Interviewer: The target is the protein component of ribonuclease P from Pirellulaceae, possibly one domain of it, and the starting binder is a nanobody. What is this target, and where does the nanobody sit?
Target sequence: MDQRFSKTLRLKTPEQFGTIIRKGRVATDRMLVLNAMSNDLGFSRIGITIPKKAGNAVVRNRWKRLIREAFRTQKDQLPQGFDFVVRPRRGAIAEHAAIRKSLVSVAWRATGQRRGDDAKRKPESKS
Starting nanobody: EVQLVESGGGLVQPGGSLRLSCVGSGRTSSIGSTGWYRQAPGQEPEFLARITRAGFINYADSVKGRFTISRDLAKSTVYLQMDYLKPEDTAVYYCNAILRYADEMAWGQGTQVTVSS

Designer: It is the protein partner of an RNA-based enzyme that trims precursor tRNAs. The modelled site combines the target's N-terminal stretch, Met1 to Arg10, with the loop at Asp40 to Phe43 and the helix carrying Arg68 to Lys75. It is rich in positive charge, with greasy patches at Phe5, Leu9, Leu41 and Phe43.

Interviewer: How does the starting nanobody use that surface?

Designer: Its third loop, CDR3, does much of the work. Ile98 and Met105 pack on Phe43, Asp103 pairs with Arg10, and several backbone hydrogen bonds reach Lys75, Arg72, Thr8, Leu9 and Lys7. In the framework, Tyr37 and Phe47 pack on Leu41, while Glu44 pairs with Arg4. Binder numbers simply count along the chain. Structures and effects alike are computed from modelled interfaces, not measured in an experiment.

Interviewer: Take Asn58Trp/Met105Glu first, one mutation in CDR2 and one in CDR3. What were the old residues doing?

Designer: Asn58 has no steady contact. Met105 pairs backbone to backbone with the target's Lys7 and packs on Lys7, Leu9 and Phe43. The variant underperforms the starting design in silico, so that remains the working design. The pose shifts: Trp58 packs on Pro79, Gln80, Phe82 and Trp108, while Glu105 forms a salt bridge with Lys7 but loses the backbone pairing and the greasy contacts. Glu44 also loses Arg4. A charged side chain probably suits the Leu9 and Phe43 patch poorly, though the two mutations are not separated.

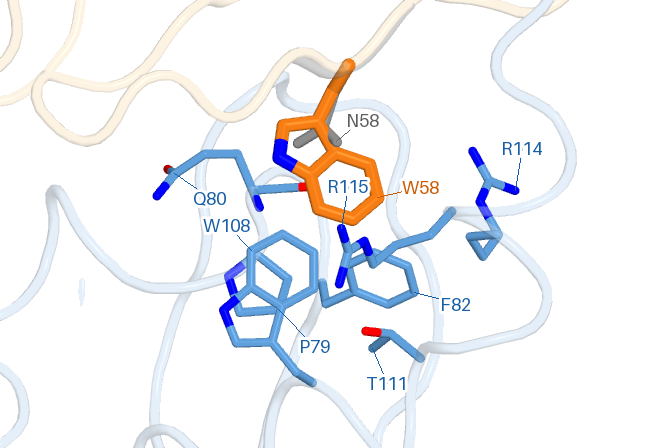
Asn58Trp/Met105Glu, with the old binder laid onto the new pose: old side chains gray, new ones orange, and target residues blue, including Pro79, Gln80, Phe82 and Trp108. Only one of the repeated predictions is pictured each time, with dashes for its possible hydrogen bonds; the description keeps to bonds found in a majority of the models.

Interviewer: Next is Arg100Trp, in the middle of CDR3. What does the arginine contribute?

Designer: Its backbone hydrogen-bonds to the target's Lys75; its side chain makes no steady contact. The variant is expected to make little difference, and the working design stays. Trp100 keeps the backbone bond and packs on Thr73. The pose shifts, bringing Arg50 and Thr52 onto Gln80 and Asp76, while Met105 loses Leu9. Those gains and losses may roughly cancel.

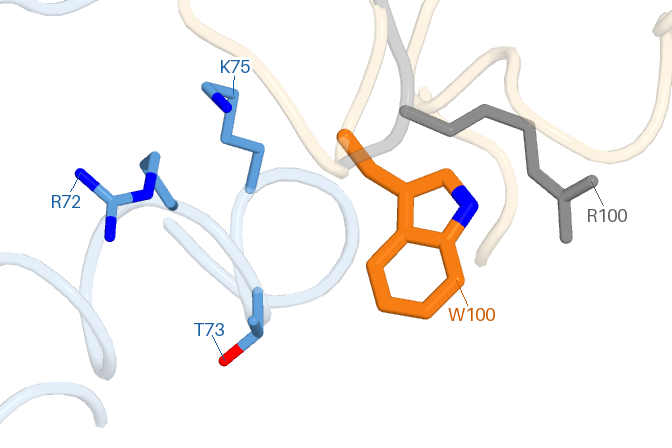
Arg100Trp beside the target's Arg72, Thr73 and Lys75.

Interviewer: And Ile98Phe, at the start of CDR3?

Designer: Ile98 packs on the target's Phe43 and Lys75. Phenylalanine is expected to hurt badly here, and the working design is unchanged. The model doesn't settle on a trustworthy arrangement, so there are no new contacts to read. The likely problem is size: a bulky aromatic ring may not fit where isoleucine does.

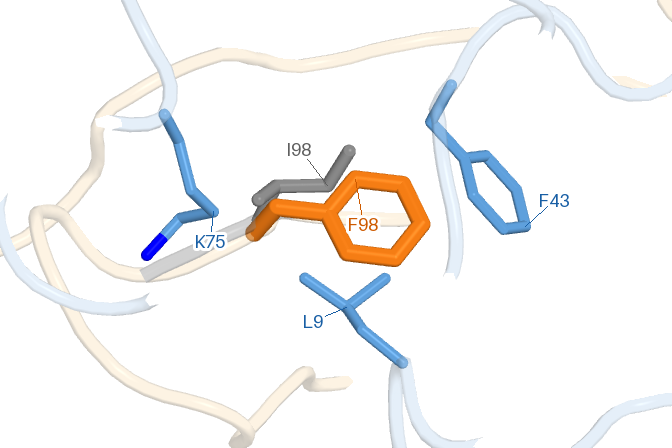
Ile98Phe laid onto the earlier design's pose, near the target's Leu9, Phe43 and Lys75.

Interviewer: Then Leu99Glu/Asp103Glu, two acids in CDR3. What is there beforehand?

Designer: Leu99 offers Lys75 a backbone hydrogen bond. Asp103 has a salt bridge with the target's Arg10, plus backbone bonds to Thr8 and Leu9. The variant performs about level with the working design in silico and is not carried forward. Glu99 keeps its backbone bond and Glu103 keeps the salt bridge, but the Thr8 and Leu9 bonds go. The pose shifts, with new contacts to Gln80 and Asp76 and fewer from Ile98 and Met105. Keeping an acid opposite Arg10 may soften the loss, but the pair can't be untangled.

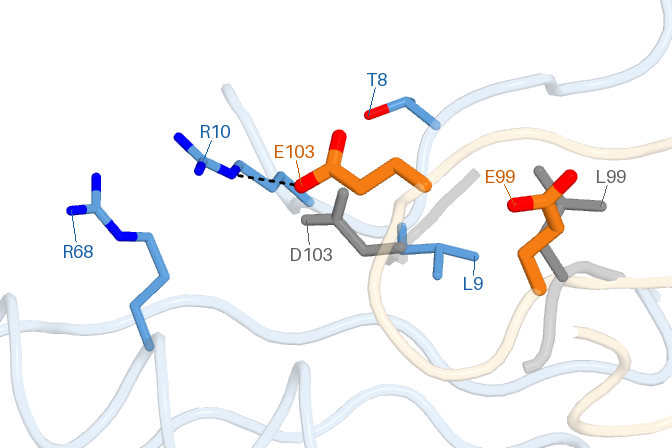
Leu99Glu/Asp103Glu with the target's Thr8, Leu9, Arg10 and Arg68.

Interviewer: Phe56Tyr/Leu99Asp joins CDR2 and CDR3. What do those positions do first?

Designer: Phe56 only grazes the target's Arg121, and Leu99 again bonds to Lys75 through its backbone. This variant outperforms in silico and becomes the working design. The contacts hardly change: Tyr56 brushes Pro123, Asp99 keeps the backbone bond, and Met105 adds packing on Ser6. A negative charge near Lys75 may help, but neither mutation can take the credit alone.

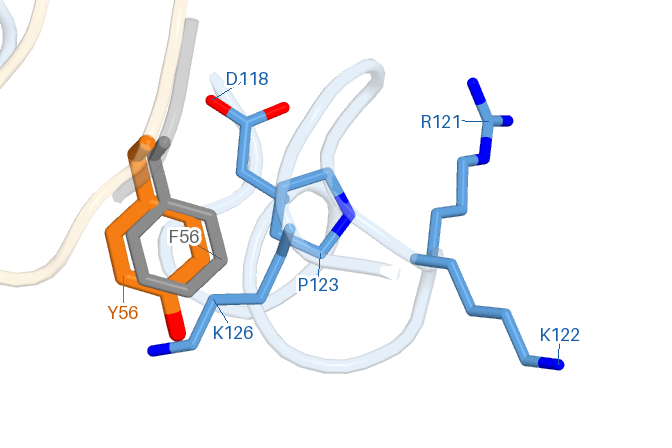
Phe56Tyr, from the Phe56Tyr/Leu99Asp variant, near the target's Arg121, Lys122 and Pro123.

Interviewer: On that design, what about Tyr101Leu in CDR3?

Designer: Tyr101 makes only light contact with the target's Arg72, Thr73 and Lys75. Leucine is expected to help, and the variant becomes the working design. Leu101 packs on Thr73 and its backbone hydrogen-bonds to Arg72, at the price of a contact between Gln39 and Phe5. Leucine seems to settle against Thr73 where the larger tyrosine merely grazes it.

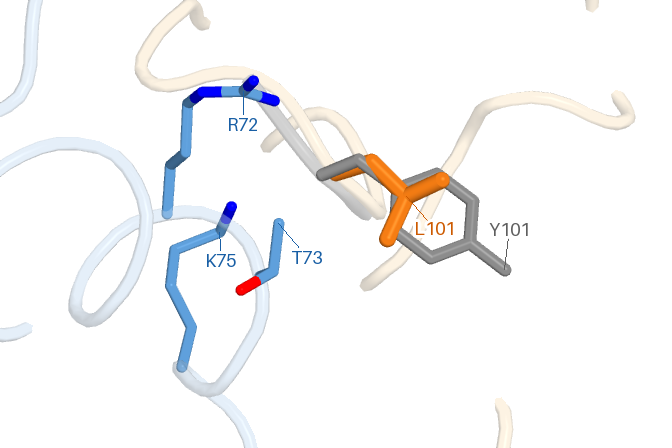
Tyr101Leu facing the target's Arg72, Thr73 and Lys75.

Interviewer: Ala102Gly removes just a methyl group. What does Ala102 do?

Designer: Its backbone hydrogen-bonds to the target's Lys75. The variant underperforms badly in silico, so the working design stands. No dependable pose emerges, which leaves the contacts silent. Glycine is more flexible than alanine and may loosen this stretch of CDR3.

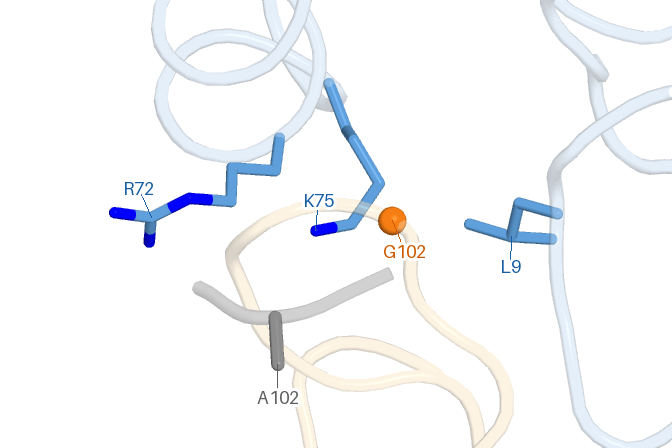
Ala102Gly laid onto the earlier design's pose, near the target's Leu9, Arg72 and Lys75.

Interviewer: Back to position 101, with Leu101Trp. What is at stake?

Designer: Leu101 packs on the target's Thr73 and has the backbone bond to Arg72. Tryptophan is expected to hurt, and leucine stays in the working design. The Arg72 bond survives but the Thr73 packing doesn't. The pose shifts: Tyr94 and Trp107 gain Met1, while Asp103 loses its backbone bonds to Thr8 and Leu9. The large ring is probably too big for this spot.

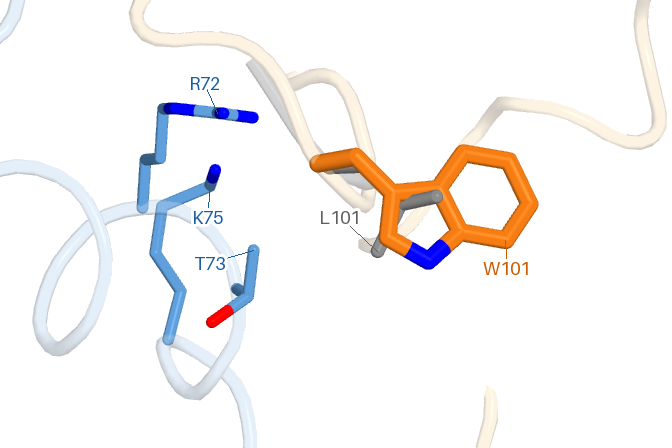
Leu101Trp near the target's Arg72, Thr73 and Lys75.

Interviewer: Leu101Gln is closer in size. How does a polar side chain do there?

Designer: The starting contacts are the same, Thr73 packing and the Arg72 backbone bond. This variant also underperforms in silico, and the working design is kept. Gln101 retains the backbone bond but loses the packing; Trp107 picks up Met1. A polar side chain likely gives up the greasy contact without gaining a hydrogen bond of its own.

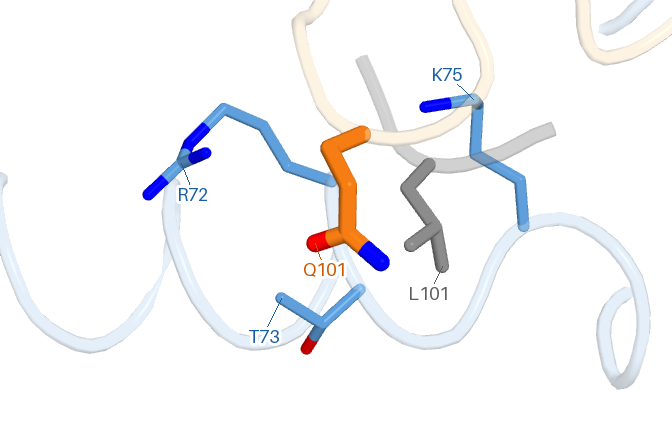
Leu101Gln near the target's Arg72, Thr73 and Lys75.

Interviewer: Now Asp103Glu by itself, in CDR3. What does the aspartate hold?

Designer: A salt bridge with the target's Arg10, packing on Leu9 and Arg10, and backbone bonds to Thr8 and Leu9. The variant is expected to hurt badly, leaving aspartate in the working design. Glu103 reaches both Arg10 and Arg68 with its charge, yet both backbone bonds vanish and the pose shifts. The extra length of glutamate may disturb the loop, and a second charge pair doesn't make up for it.

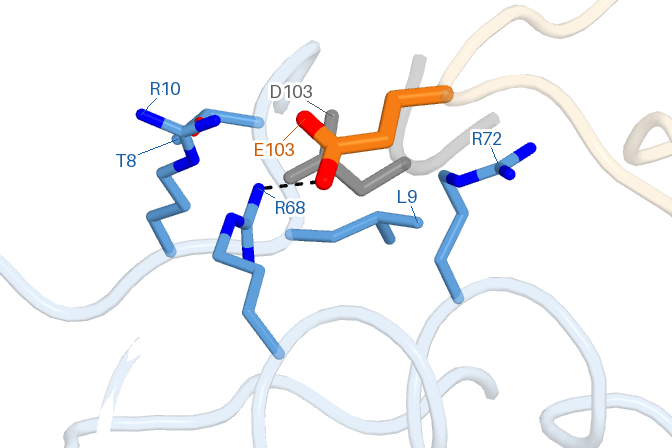
Asp103Glu among the target's Thr8, Leu9, Arg10 and Arg68.

Interviewer: Gly55Ala/Ile57Val is a gentle pair in CDR2. Do those residues touch anything?

Designer: Gly55 has no steady contact, and Ile57 just grazes the target's Arg121. Together the mutations are expected to hurt, so the working design doesn't change. Val57 loses that light touch, Ile98 loses Leu9, and Gln39 gains Phe5. These small changes don't clearly explain the result, or say which mutation matters more.

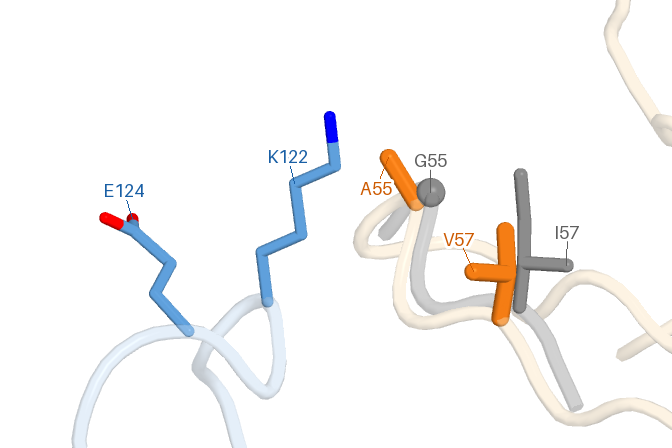
Gly55Ala/Ile57Val near the target's Lys122 and Glu124.

Interviewer: Also in CDR2, Ile51Phe/Tyr56Trp adds aromatic bulk. What is there now?

Designer: Ile51 has no steady contact, while Tyr56 packs on the target's Pro123. The variant underperforms badly in silico and is set aside. Trp56 swaps Pro123 for Trp108 and Arg115, and the pose shifts. Tyr94 loses Phe5, Ile98 loses Leu9, and Asp103 loses its bond to Thr8. Added bulk may push the loop out of place, but the blame can't be split between the two.

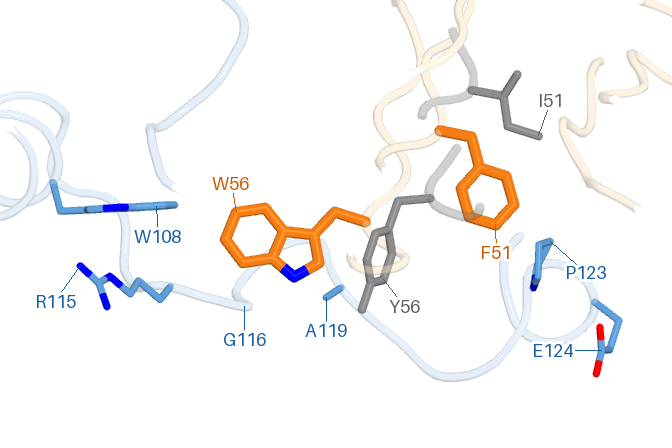
Ile51Phe/Tyr56Trp near the target's Trp108, Arg115, Pro123 and Glu124.

Interviewer: Asn96Asp adds a charge near the base of CDR3. What does Asn96 touch?

Designer: Nothing steadily. Even so, the variant is expected to hurt badly, and asparagine remains in the working design. Asp96 makes no steady contact either, but the pose shifts: Tyr37 trades Phe43 for Phe5, Ile98 loses Leu9, and Glu44 ends up near the target's Asp2, a like charge. The effect seems indirect, and the contacts don't show how it begins.

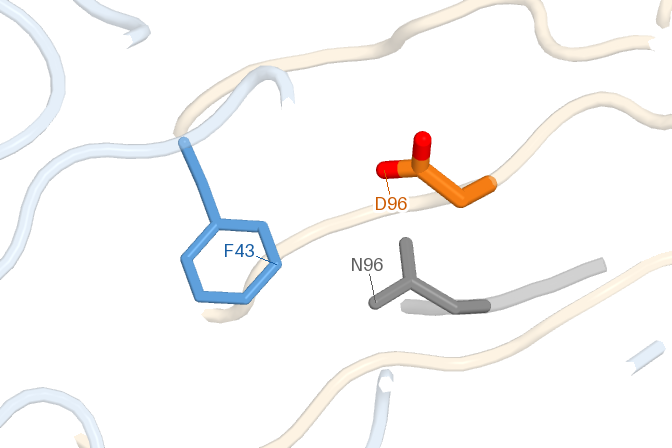
Asn96Asp, with the target's Phe43 drawn.

Interviewer: What about Met105Trp, near the end of CDR3?

Designer: Met105 packs on the target's Ser6, Lys7, Leu9 and Phe43 and pairs backbone to backbone with Lys7. Tryptophan underperforms badly in silico, so methionine stays. The prediction is too unsure to give usable contacts. Tryptophan is greasy as well, so sheer size is the likelier trouble.

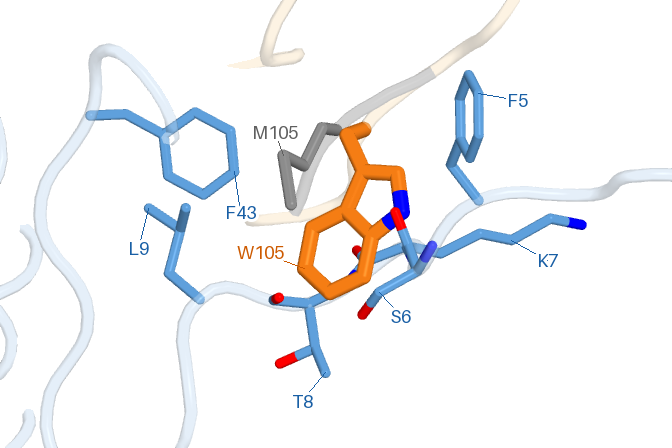
Met105Trp laid onto the earlier design's pose, among the target's Phe5, Lys7, Leu9 and Phe43.

Interviewer: Leu101Ile keeps both the size and the greasiness. What happens to the contacts of Leu101?

Designer: Leucine's are still Thr73 packing and the Arg72 backbone bond. Isoleucine is expected to hurt, and the working design holds. Ile101 packs on Arg72 instead, and its backbone bonds to Lys75. The pose shifts, Tyr94 loses Phe5, and Asp103 loses its backbone bonds to Thr8 and Leu9. Being nonpolar is evidently not enough here; the side chain's shape seems to matter too.

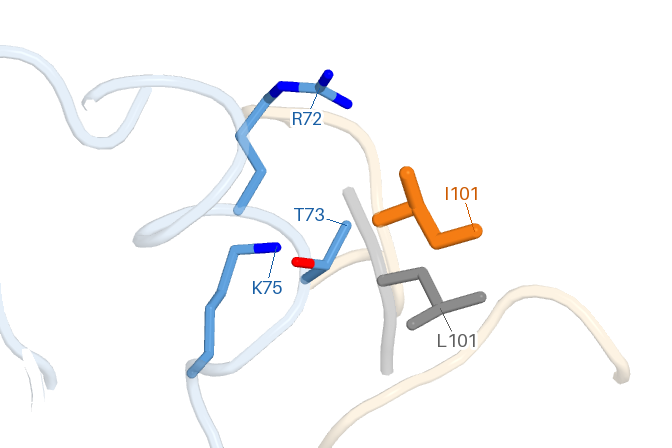
Leu101Ile near the target's Arg72, Thr73 and Lys75.

Interviewer: Arg50Lys/Tyr56Leu changes two CDR2 positions. What do they hold?

Designer: The Arg50 side chain hydrogen-bonds to the backbone of the target's Gly42, and Tyr56 packs on Pro123. The variant comes out roughly even in silico, so the working design is retained. Lys50 keeps the Gly42 bond and adds Gln80, while Leu56 packs on Arg121. Binder residues Ile57 and Arg71 gain Lys122 and Glu124, but Ile98 loses Leu9 and Lys75. Lysine keeps arginine's positive charge, which may be why the swap is tolerated.

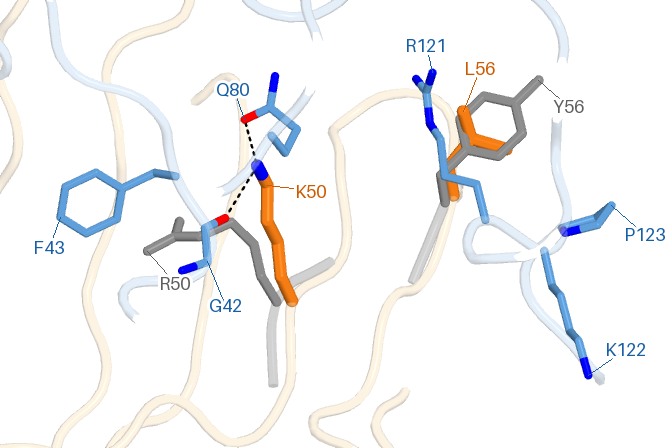
Arg50Lys/Tyr56Leu near the target's Gly42, Gln80, Arg121 and Pro123.

Interviewer: Asp103Met takes the charge away altogether. What would be given up?

Designer: The salt bridge with the target's Arg10, along with packing on Leu9 and Arg10 and backbone bonds to Thr8 and Leu9. The variant outperforms in silico and becomes the working design. Met103 gives up the salt bridge and the Thr8 bond but keeps the Leu9 pairing, and packs on Leu9, Arg68, Phe71 and Arg72. Ile98 loses Leu9 and Lys75; Gln39 gains Asp2 and Phe5. Broad nonpolar contact appears to be worth more here than the charge pair.

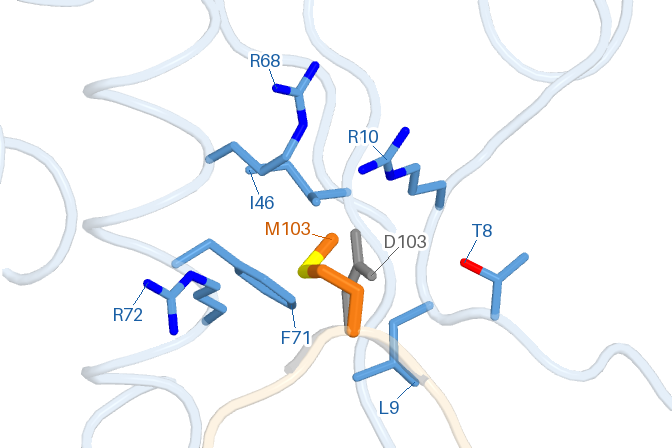
Asp103Met among the target's Leu9, Arg10, Arg68, Phe71 and Arg72.

Interviewer: And Arg100Gln, with that methionine in place?

Designer: Arg100 still contributes only its backbone bond to the target's Lys75. The variant is expected to change little, and the working design stays as it is. Gln100 keeps the bond. Nearby, Pro45 gains Arg4, and Trp107 trades Met1 for a hydrogen bond to the backbone of Phe5. Since the backbone makes the contact, the side chain probably has little say.

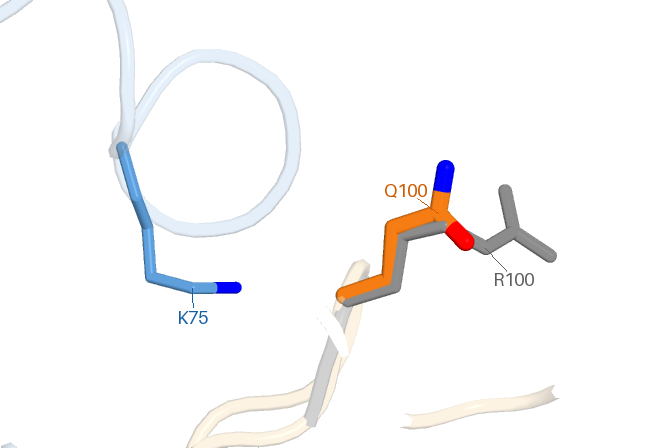
Arg100Gln beside the target's Lys75.

Interviewer: Where does that leave the design?

Designer: The best overall carries Phe56Tyr, Leu99Asp, Tyr101Leu and Asp103Met, and is expected to be a large improvement on the start. In its model, Tyr56 packs on the target's Arg121, Lys122 and Pro123, and the nanobody's Arg71 forms a salt bridge with Glu124.
Final nanobody: EVQLVESGGGLVQPGGSLRLSCVGSGRTSSIGSTGWYRQAPGQEPEFLARITRAGYINYADSVKGRFTISRDLAKSTVYLQMDYLKPEDTAVYYCNAIDRLAMEMAWGQGTQVTVSS

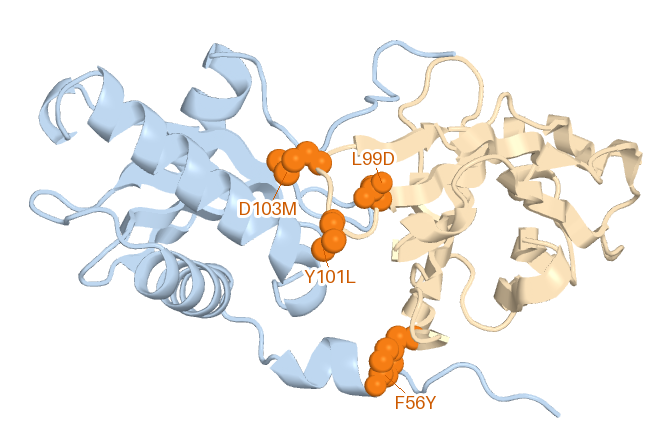
The whole final complex, with the target pale blue, the binder pale orange, and the side chains that differ from the start shown as orange spheres.

Interviewer: So what does this target want from a binder?

Designer: The predictions favor a CDR3 that lies snugly against the N-terminal stretch and the helix, keeping its backbone bonds to Lys7, Leu9, Arg72 and Lys75. Positions 98 and 105 favor the slimmer nonpolar side chains, isoleucine and methionine, near Phe43; large aromatics there are predicted to be very costly. Position 101 wants leucine specifically, since tyrosine, tryptophan, glutamine and isoleucine all do worse. Position 103 favors methionine over aspartate. Glutamate is poor there alone, though about neutral when paired with Glu99 in the starting design.

Position 102 prefers alanine to glycine, and position 96 asparagine to aspartate, even without touching the target. Position 100 is forgiving. An acid at 99 looks acceptable and perhaps useful near Lys75, but it was only tried alongside other mutations. In CDR2, a positive charge at 50 suits the Gly42 loop, and 56 accepts tyrosine or leucine; the pairs that brought tryptophan to 56 or 58 did worse, with the cause unresolved.

The broad lesson is that a basic surface doesn't automatically reward more acid. Here the predictions favor well-fitted, medium-sized nonpolar side chains, and caution against bulk or charge that disturbs the CDR3 backbone.